This nanobody is modelled against a RelE/ParE family toxin from Iodobacter, the toxin half of a type II toxin-antitoxin system; the sequence shown may be one domain of it. Structures and binding effects alike are computed from models, not measured at the bench.

Target sequence: MRLELTQQALSDMQSHAVQYQQQAPELTERFLAELMHGFKLIESIPTAFQLIDETRRRYVVRGFPFLLLYRVDMVNEVVYLLRVYHQRQSYH

Starting binder sequence: QVQLQESGGGLVQPGGSLRLSCAASGSVSDDWAFGWYRQDPGKGRELVALIYNPELIFYAGSVKGRFTISRDNAKNTVYLEMSSLKPEDTAVYYCNAADVSLGGPGERFWGQGTQVTVSS

Here is the predicted structure of the unmutated complex.
């Protein structure tokens, strides 16, 4: 199934990666690699991860305190990656 | 085993342009992510741009709008088109490849680097 990142998800990813580059540059590469791993899993098995409401699901980024928020459009066969956010942040 | 060979570096005046190429050989698939990194003397390597597929691209803030990463899967080659070059862009540029289908901190492959010097 095709994965599409929203502009907000791209901005989230870029902001977090820039923050790592500034504060802990040795982690930036690994963070991005784990995001891409998560993207691959979501693309391959889009319904495997926890529903948080009627349509949205979340994936826990391996080894990092971040979550991927996404929704599956079964009619158009596309997954929309909505947000990349820190797990201590509230999200609705 | 993957081997990477960078080319296209050189000396250029401020405001100039260069195109870097990274030719990959070995067992590379469409599921691989490629990146360009650069290293200033006395500093660590910094991520410049990353491409997973044509629609999933990351740029460092310092190069966004000036650099373009692209990938030609038929040639197993990744490009970095650099424009509006500044003296601060002077560095050794490294190509990197990783198989993200395995997940996690998988094995990474690095080229030997190509020097870019921006000076009048």
């Amino acid at each position: 199934m095709r994965l599409e990142l929203t502009q907000q998800a791209l901005s989230d990813m870029q902001s977090h990666a820039v923050q790592y580059q500034q504060q802990a540059p040795e982690l930036t590469e690994r963070f991005l690699a784990e995001l891409m791993h998560g993207f691959k899993l979501i693309e391959s098995i889009p319904t495997a991860f926890q529903l948080i409401d009627e349509t949205r699901r979340r994936y826990v980024v391996r080894g990092f305190p971040f979550l991927l928020l996404y929704r599956v459009d079964m009619v158009n066969e596309v997954v929309y990656l909505l947000r990349v956010y820190h797990q201590r942040q509230s999200y609705h | 085993q993957v081997q990477l060979q960078e080319s296209g570096g050189g000396l250029v005046q401020p405001g100039g342009s260069l195109r870097l190429s990274c030719a990959a050989s070995g067992s590379v698939s469409d599921d691989w992510a490629f990146g360009w990194y650069r290293q200033d003397p006395g500093k660590g390597r910094e991520l410049v741009a990353l491409i997973y597929n044509p629609e999933l691209i990351f740029y460092a803030g310092s190069v966004k709008g000036r650099f373009t990463i692209s990938r030609d899967n038929a040639k197993n080659t990744v490009y970095l088109e650099m424009s509006s070059l500044k003296p601060e862009d002077t560095a050794v540029y490294y190509c990197n490849a990783a198989d993200v289908s395995l997940g996690g901190p998988g094995e990474r492959f690095w080229g030997q680097g190509t020097q870019v010097t921006v000076s009048s």

The starting design lies mainly across the target's helices. Its CDR2 supplies a greasy patch: binder Leu50, Tyr52, Leu56 and Phe58 cover target residues that include Leu5, Met13, Leu32, Met36 and Phe39. Charged contacts flank it, with binder Asp31 in CDR1 pairing with target Lys40, and binder Arg108 in CDR3 pairing with target Glu29. Framework residues Tyr37, Leu47 and Trp110 add contacts along the same helical face.

### Mutant 1: D30S, E55R, G104S

The predicted consequence of D30S, E55R and G104S together is stronger binding than the start, so all three carry forward. Position 55, in CDR2, changes most. Glu55 has no steady target contact, whereas Arg55 lies against target Arg2 and forms a salt bridge with target Glu4. A positive side chain plausibly suits that glutamate better than a negative one. Residue 30 in CDR1 makes no steady contact before or after, and residue 104 in CDR3 stays peripheral. The three replacements are not separated here.

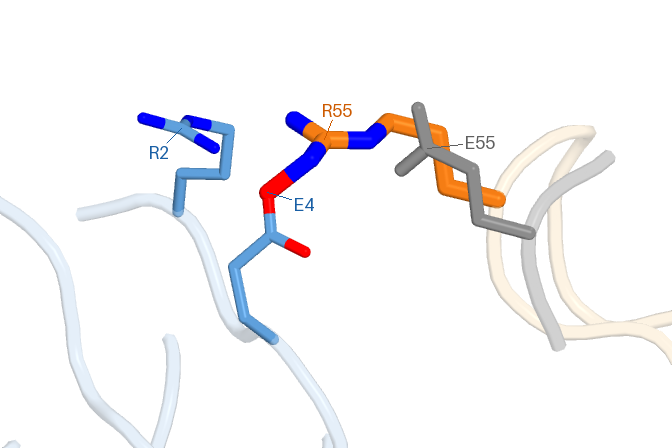
Close-up of E55R, with the old side chain in gray, the new one in orange and target residues Arg2 and Glu4 in blue. Each close-up shows one of several predicted models, with close polar atoms joined by dashes; the text follows the consensus of the predictions, so the two can differ.

### Mutant 2: R108Y

With R108Y, predicted binding weakens sharply against the best design so far, and Arg108 stays. This CDR3 arginine packs against target Glu29 and Arg30 and holds a salt bridge to Glu29. Tyrosine carries no positive charge to replace that pairing, which may be part of the cost. The model finds no reliable placement for the mutant, so its new contacts can't be read.

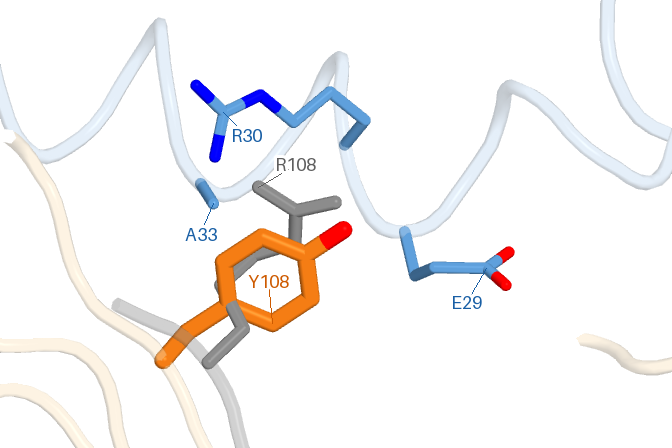
Close-up of R108Y beside target residues Glu29, Arg30 and Ala33.

### Mutant 3: L50V, L56I, L102Y

The computed binding outlook for L50V, L56I and L102Y is positive: a plain gain over the best design so far, and all three are kept. In CDR2, Val50 touches target Leu32 and Met36 only lightly, where Leu50 packs on Met36. Ile56 keeps the contacts with target Leu5, Met36 and Phe39 and adds Met13. In CDR3, Leu102 leans on target Lys40 and Leu41, while Tyr102 instead makes a hydrogen bond through its own backbone to target Arg62. The broader contact of Ile56 may help, but the gain belongs to the set.

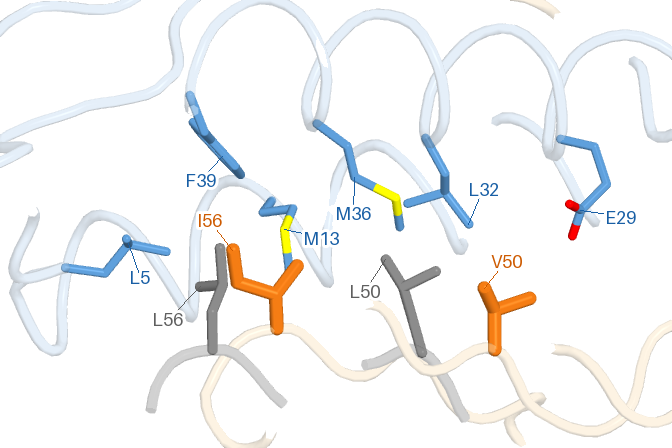
Close-up of L56I and L50V with target residues Leu5, Met13, Glu29, Leu32, Met36 and Phe39.

### Mutant 4: G106P

Computationally, the binder carrying G106P binds far more favorably than the best design so far, and the proline is carried forward. Gly106, in CDR3, has no steady target contact. Pro106 packs against target Ala33, Glu34 and His37. A glycine has no side chain to offer, so the added nonpolar surface is a plausible source of the gain. The whole pose also shifts: binder Arg45 and Glu46 now reach target Gln21, and Leu47 meets target Leu32, while Tyr37 loses a hydrogen bond to target Glu29.

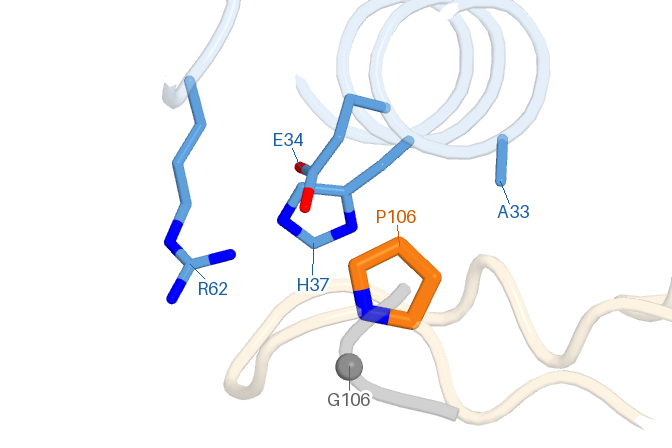
Close-up of G106P, the old binder laid onto the new pose, with target residues Ala33, Glu34, His37 and Arg62.

### Mutant 5: D31Q, I57N, S101L

The predicted change in binding for D31Q, I57N and S101L is a large decrease, and none is kept. In CDR1, Asp31 has a salt bridge with target Lys40; the neutral Gln31 still packs there but can't form one, a likely part of the loss. In CDR2, Asn57 gains only a glancing touch on target Met13 and Gln14. In CDR3, Leu101 keeps the backbone hydrogen bond to target His37 and adds contact with Lys40 and Leu41. The pose moves and the framework contacts with target Gln21 disappear, so blame can't be divided.

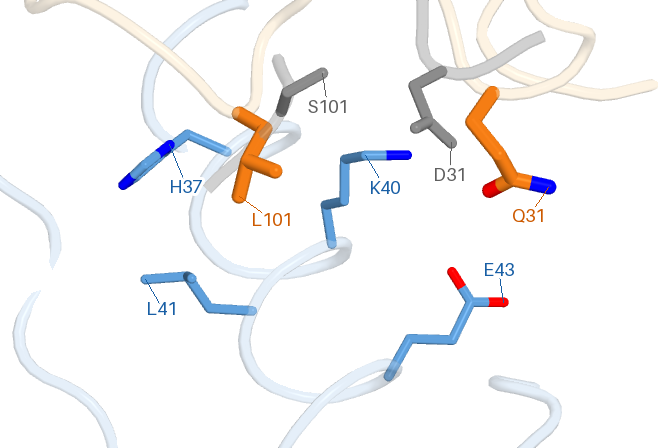
Close-up of S101L and D31Q near target residues His37, Lys40, Leu41 and Glu43.

### Mutant 6: N53S, F58W, E107P

The predicted consequence of N53S, F58W and E107P is weaker binding than the best design so far, and the set is dropped. The visible change is in CDR2, where Phe58 packs on target Leu10 and Met13. The larger Trp58 lies instead against a wider group, including target Gln14, Ala17, Val18 and Leu32. Residues 53 and 107 have no steady target contact in either form. The pose shifts and the contacts with target Gln21 made by Arg45 and Glu46 go; perhaps the bulk of tryptophan disturbs the fit.

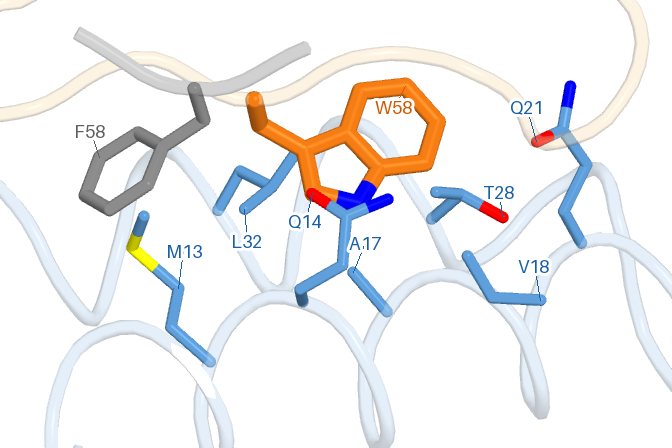
Close-up of F58W with target residues Met13, Gln14, Ala17, Val18, Gln21, Thr28 and Leu32.

### Mutant 7: S29F, V50L, F58W

With S29F, V50L and F58W, predicted binding weakens greatly, and the best design so far stands. Residue 29, in CDR1, has no steady contact as serine or phenylalanine. In CDR2, Leu50 adds target Leu32 to Val50's contact with Met36, and Trp58 again spreads widely, now with a hydrogen bond to the backbone of target Gln14. Yet hydrogen bonds from binder Tyr52 to target Glu43 and from binder Asn96 to target Glu29 are lost. Extra local contact evidently doesn't ensure a better score; the larger side chains may cost fit elsewhere.

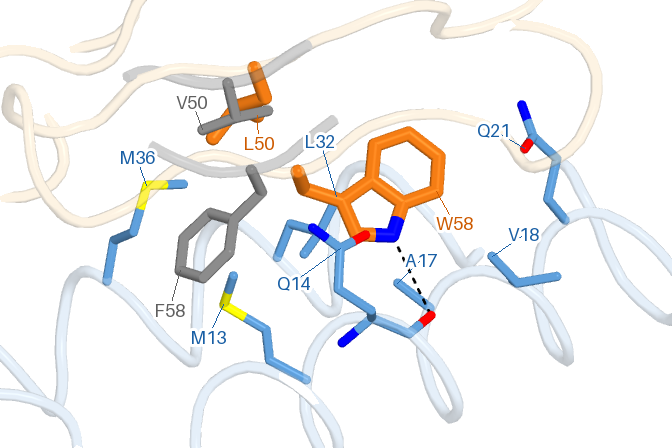
Close-up of F58W and V50L with target residues Met13, Gln14, Ala17, Val18, Gln21, Leu32 and Met36.

### Mutant 8: S101A, S104D, R108L

The computed binding outlook for S101A, S104D and R108L is neutral, about level with the best design so far, which is retained. All three sit in CDR3. Ala101 loses the backbone hydrogen bond to target His37, and Leu108 still packs on target Glu29 and Arg30 but gives up the salt bridge. Asp104, however, forms a new one with target Arg62, where Ser104 only grazed His37. That opposite-charge pairing may offset the losses, though the replacements were not tested apart.

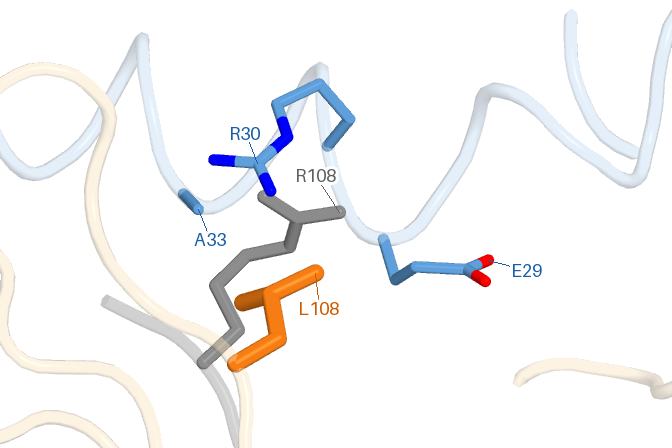
Close-up of R108L with target residues Glu29, Arg30 and Ala33.

### Mutant 9: F58W

Computationally, the binder carrying F58W alone binds far less favorably than the best design so far, so Phe58 remains. Trp58 trades target Leu10 and Met13 for Gln14, Ala17, Val18, Thr28 and Leu32. Both residues are aromatic, so size is the likelier issue: the larger ring may push neighbors out of place. In keeping with that, binder Arg45 and Glu46 lose target Gln21, and Leu47 loses target Leu32.

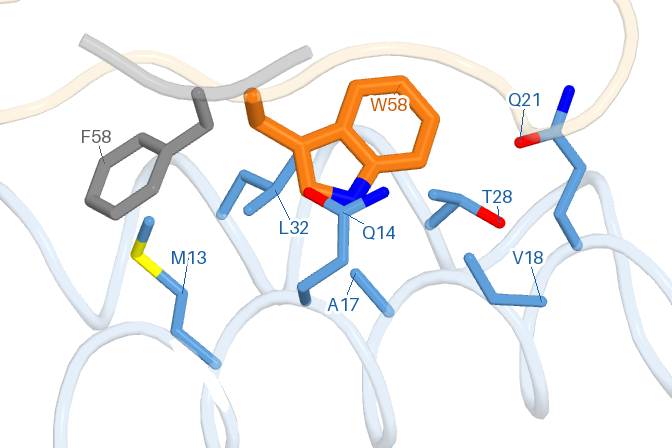
Close-up of F58W alone, beside target residues Met13, Gln14, Ala17, Val18, Gln21, Thr28 and Leu32.

### Mutant 10: V50L

The predicted change in binding for V50L alone is a large decrease, and Val50 stays. Both side chains are nonpolar and both pack on target Met36, so the direct contact hardly explains the result. Around it, Leu47 loses target Leu32, and the hydrogen bonds from Tyr52 to target Glu43 and Asn96 to target Glu29 vanish, although Tyr37 and Ser101 gain others. The smaller valine may simply leave more room for this arrangement.

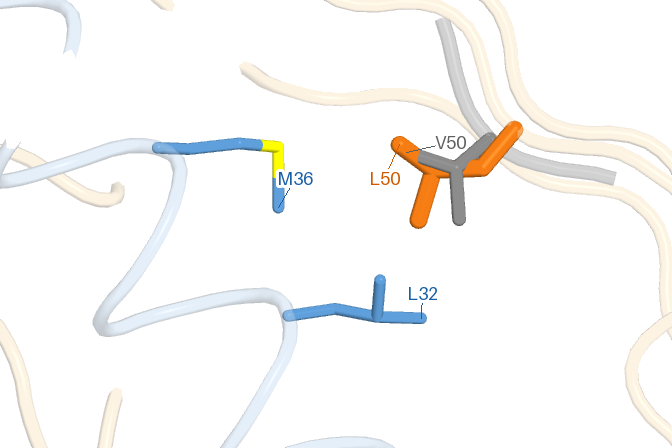
Close-up of V50L with target residues Leu32 and Met36.

### Mutant 11: V50N, I56L, F58P

The predicted consequence of V50N, I56L and F58P is much weaker binding, and the best design so far is unchanged. In that design these CDR2 residues form a nonpolar strip: Val50 on target Met36, Ile56 on target Leu3 and Leu5, and Phe58 on target Leu10 and Met13. Asparagine is polar and proline lacks the aromatic ring, so both probably suit the patch poorly. The mutant has no trustworthy modelled placement, which leaves the share of each replacement open.

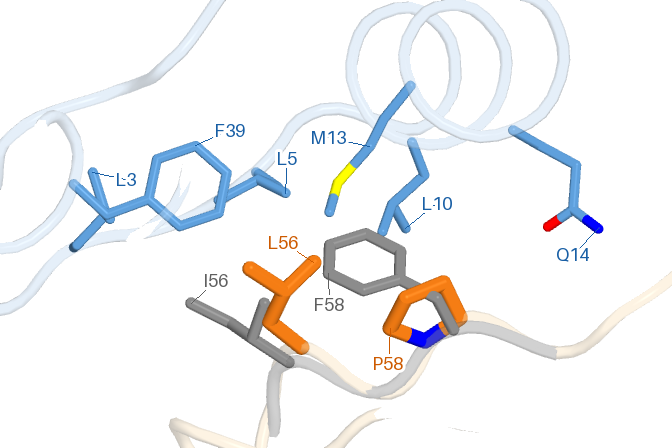
Close-up of I56L and F58P, the variant laid onto the earlier design's pose, with target residues Leu3, Leu5, Leu10, Met13, Gln14 and Phe39.

### Mutant 12: E107P

With E107P alone, predicted binding weakens sharply, and Glu107 is retained. Neither side chain at this CDR3 position has a steady target contact, so the contacts give no direct reason. Elsewhere, binder Arg45 and Glu46 lose target Gln21 and Tyr52 loses its hydrogen bond to Glu43, while Phe58 gains target Val18 and Leu32. Oddly, the earlier set containing both E107P and F58W suffers less than either replacement alone; the contacts don't explain that either.

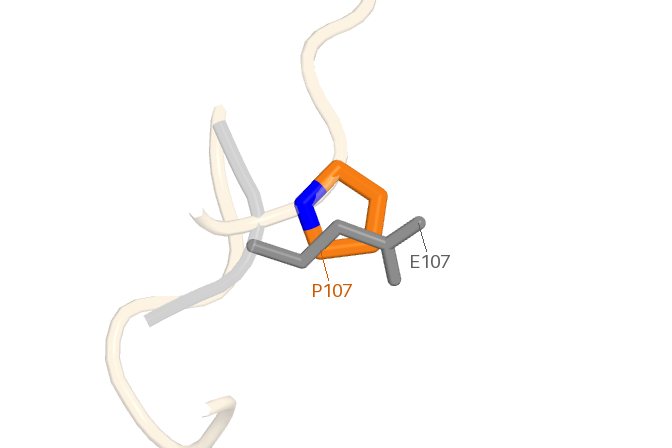
Close-up of E107P, where no target residue is close enough to be drawn.

### Mutant 13: S101L, Y102F, S104M

The computed binding outlook for S101L, Y102F and S104M is strongly negative, and the best design so far holds. Leu101 keeps its backbone hydrogen bond to target His37 and packs on Lys40. Phe102 gives up Tyr102's contacts with target Leu41 and Ser44 for a backbone hydrogen bond to His37, and Met104 only brushes target Arg62. The pose shifts away from target Gln21. These bulkier or less polar CDR3 side chains may fit poorly, but their effects are not separated.

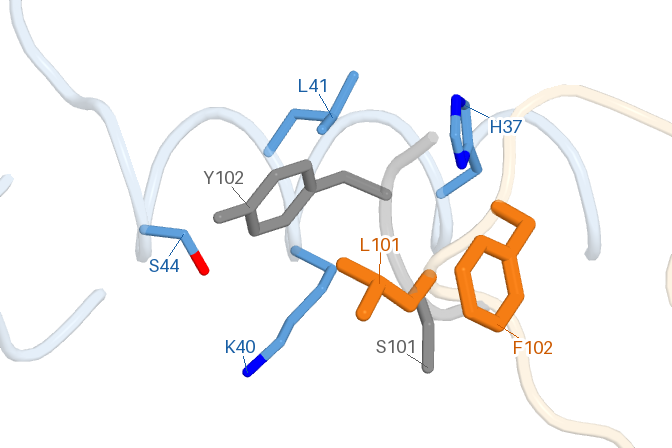
Close-up of Y102F and S101L with target residues His37, Lys40, Leu41 and Ser44.

### Mutant 14: R55G

Computationally, the binder carrying R55G binds far less favorably than the best design so far, so Arg55 stays. The arginine packs on target Arg2, despite the like charge, and pairs with target Glu4. Gly55 has no side chain to do either and merely grazes target Leu10. Losing the salt bridge is a reasonable explanation, although the pose also shifts and the framework contacts with target Gln21 are lost.

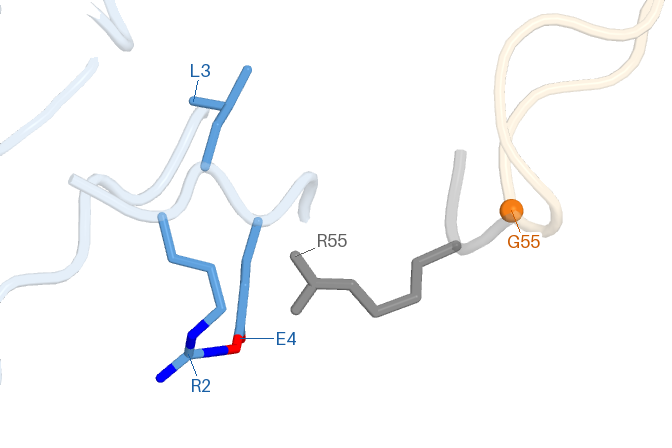
Close-up of R55G with target residues Arg2, Leu3 and Glu4.

### Mutant 15: A33W, V100W, Y102S

The predicted change in binding for A33W, V100W and Y102S is a large decrease, and all three are discarded. In CDR1, Trp33 covers target Leu32, Ala33 and Met36, where the binder's Ala33 meets Met36 alone. In CDR3, Trp100 swaps target Met36 and His37 for Glu29 and Ala33, losing Val100's backbone hydrogen bond to His37. Ser102 drops the contacts with target Leu41 and Ser44. Two bulky tryptophans plausibly force the observed shift in pose, but no single replacement can be held responsible.

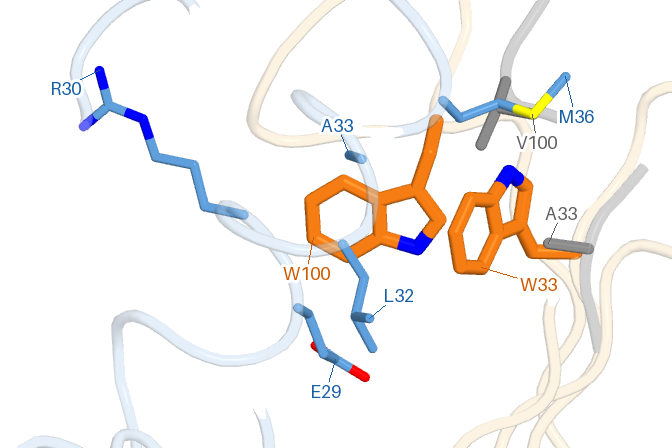
Close-up of V100W and A33W, the old binder laid onto the new pose, with target residues Glu29, Arg30, Leu32, Ala33 and Met36.

### Mutant 16: P106A

The predicted consequence of P106A is plainly weaker binding, and Pro106 is kept. The proline packs on target Ala33, Glu34 and His37; the smaller alanine loses all three and only skims target Arg62. Neighboring Pro105 also loses its contact with Arg62. Reduced nonpolar surface is the likely reason, in line with the earlier change from glycine.

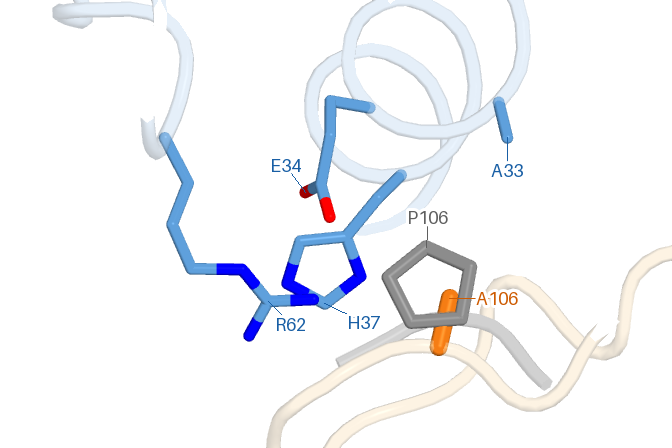
Close-up of P106A with target residues Ala33, Glu34, His37 and Arg62.

### Mutant 17: R108Y

With R108Y in the current background, predicted binding again weakens greatly, and Arg108 remains. This time the pose is readable: Tyr108 keeps target Ala33 but loses Glu29, Arg30 and the salt bridge. Binder Asn96 lets go of Glu29 too. The missing positive charge probably contributes, although the earlier set with Leu108 shows that its loss can be tolerated in other company.

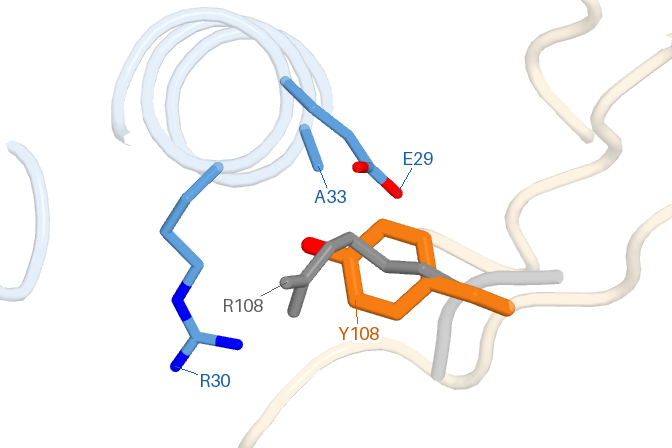
Close-up of R108Y in the later background, with target residues Glu29, Arg30 and Ala33.

### Mutant 18: Y52T, S104A, P106A

The computed binding outlook for Y52T, S104A and P106A is strongly negative, and the best design so far is unchanged. Tyr52, in CDR2, packs on target Met36, Phe39 and Glu43 and hydrogen-bonds to Glu43 and the backbone of Lys40. Threonine is smaller and has no aromatic ring, so it probably can't replace that reach. P106A also appears here, and no dependable pose emerges, so the loss can't be assigned to Tyr52 alone.

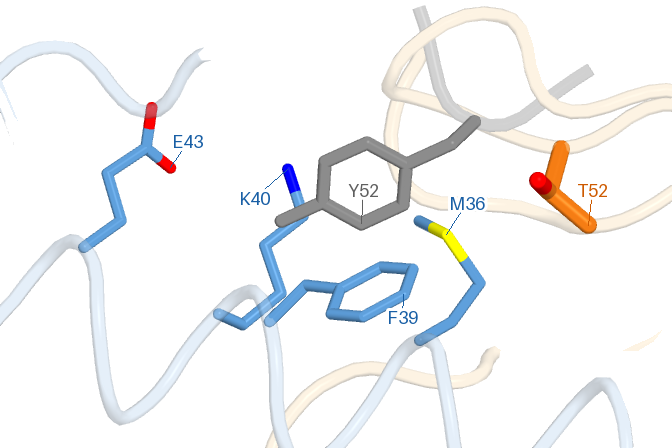
Close-up of Y52T with target residues Met36, Phe39, Lys40 and Glu43.

### The final design

The best design overall is mutant 4, which carries D30S, L50V, E55R, L56I, L102Y, G104S and G106P. It is predicted to bind far better than the start, through an interface modelled with moderate confidence.

Final binder sequence: QVQLQESGGGLVQPGGSLRLSCAASGSVSSDWAFGWYRQDPGKGRELVAVIYNPRIIFYAGSVKGRFTISRDNAKNTVYLEMSSLKPEDTAVYYCNAADVSYGSPPERFWGQGTQVTVSS

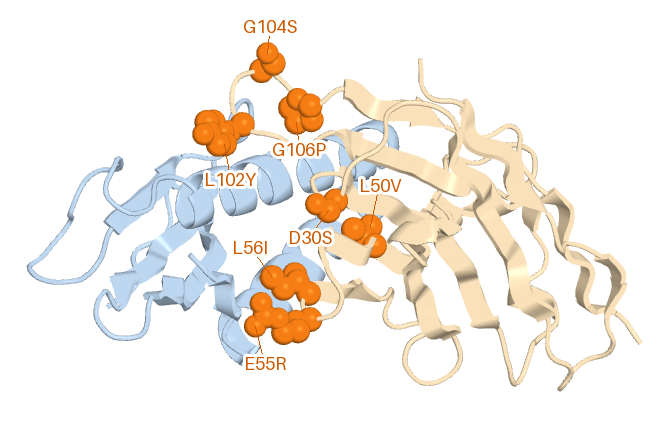
The whole final complex, with the target in pale blue, the binder in pale orange and the side chains that differ from the start as orange spheres.

### What this target wants from a binder

The predictions favor a compact, nonpolar CDR2 over the target's helical face. Position 50 prefers valine to leucine, and position 58 prefers phenylalanine to tryptophan; both preferences hold when tested alone. Isoleucine at 56 and tyrosine at 52 fit the pattern, but were only changed in company.

Charge matters at the edges. Arg55 is well matched to target Glu4, and its removal alone is costly. Arg108 suits target Glu29 and is clearly favored over tyrosine, though leucine is tolerated alongside S101A and S104D. Asp31 opposite target Lys40 looks worth keeping, with less certainty.

In CDR3, proline at 106 is favored over both glycine and alanine, and it offers nonpolar surface to target Ala33, Glu34 and His37. Glu107 is best left alone, for reasons the contacts don't reveal. Leucine at 101 appears only in sets that fare badly, so it is a doubtful choice.

The main thing to avoid is added bulk for its own sake: larger side chains often gain local contacts here while the predicted binding falls.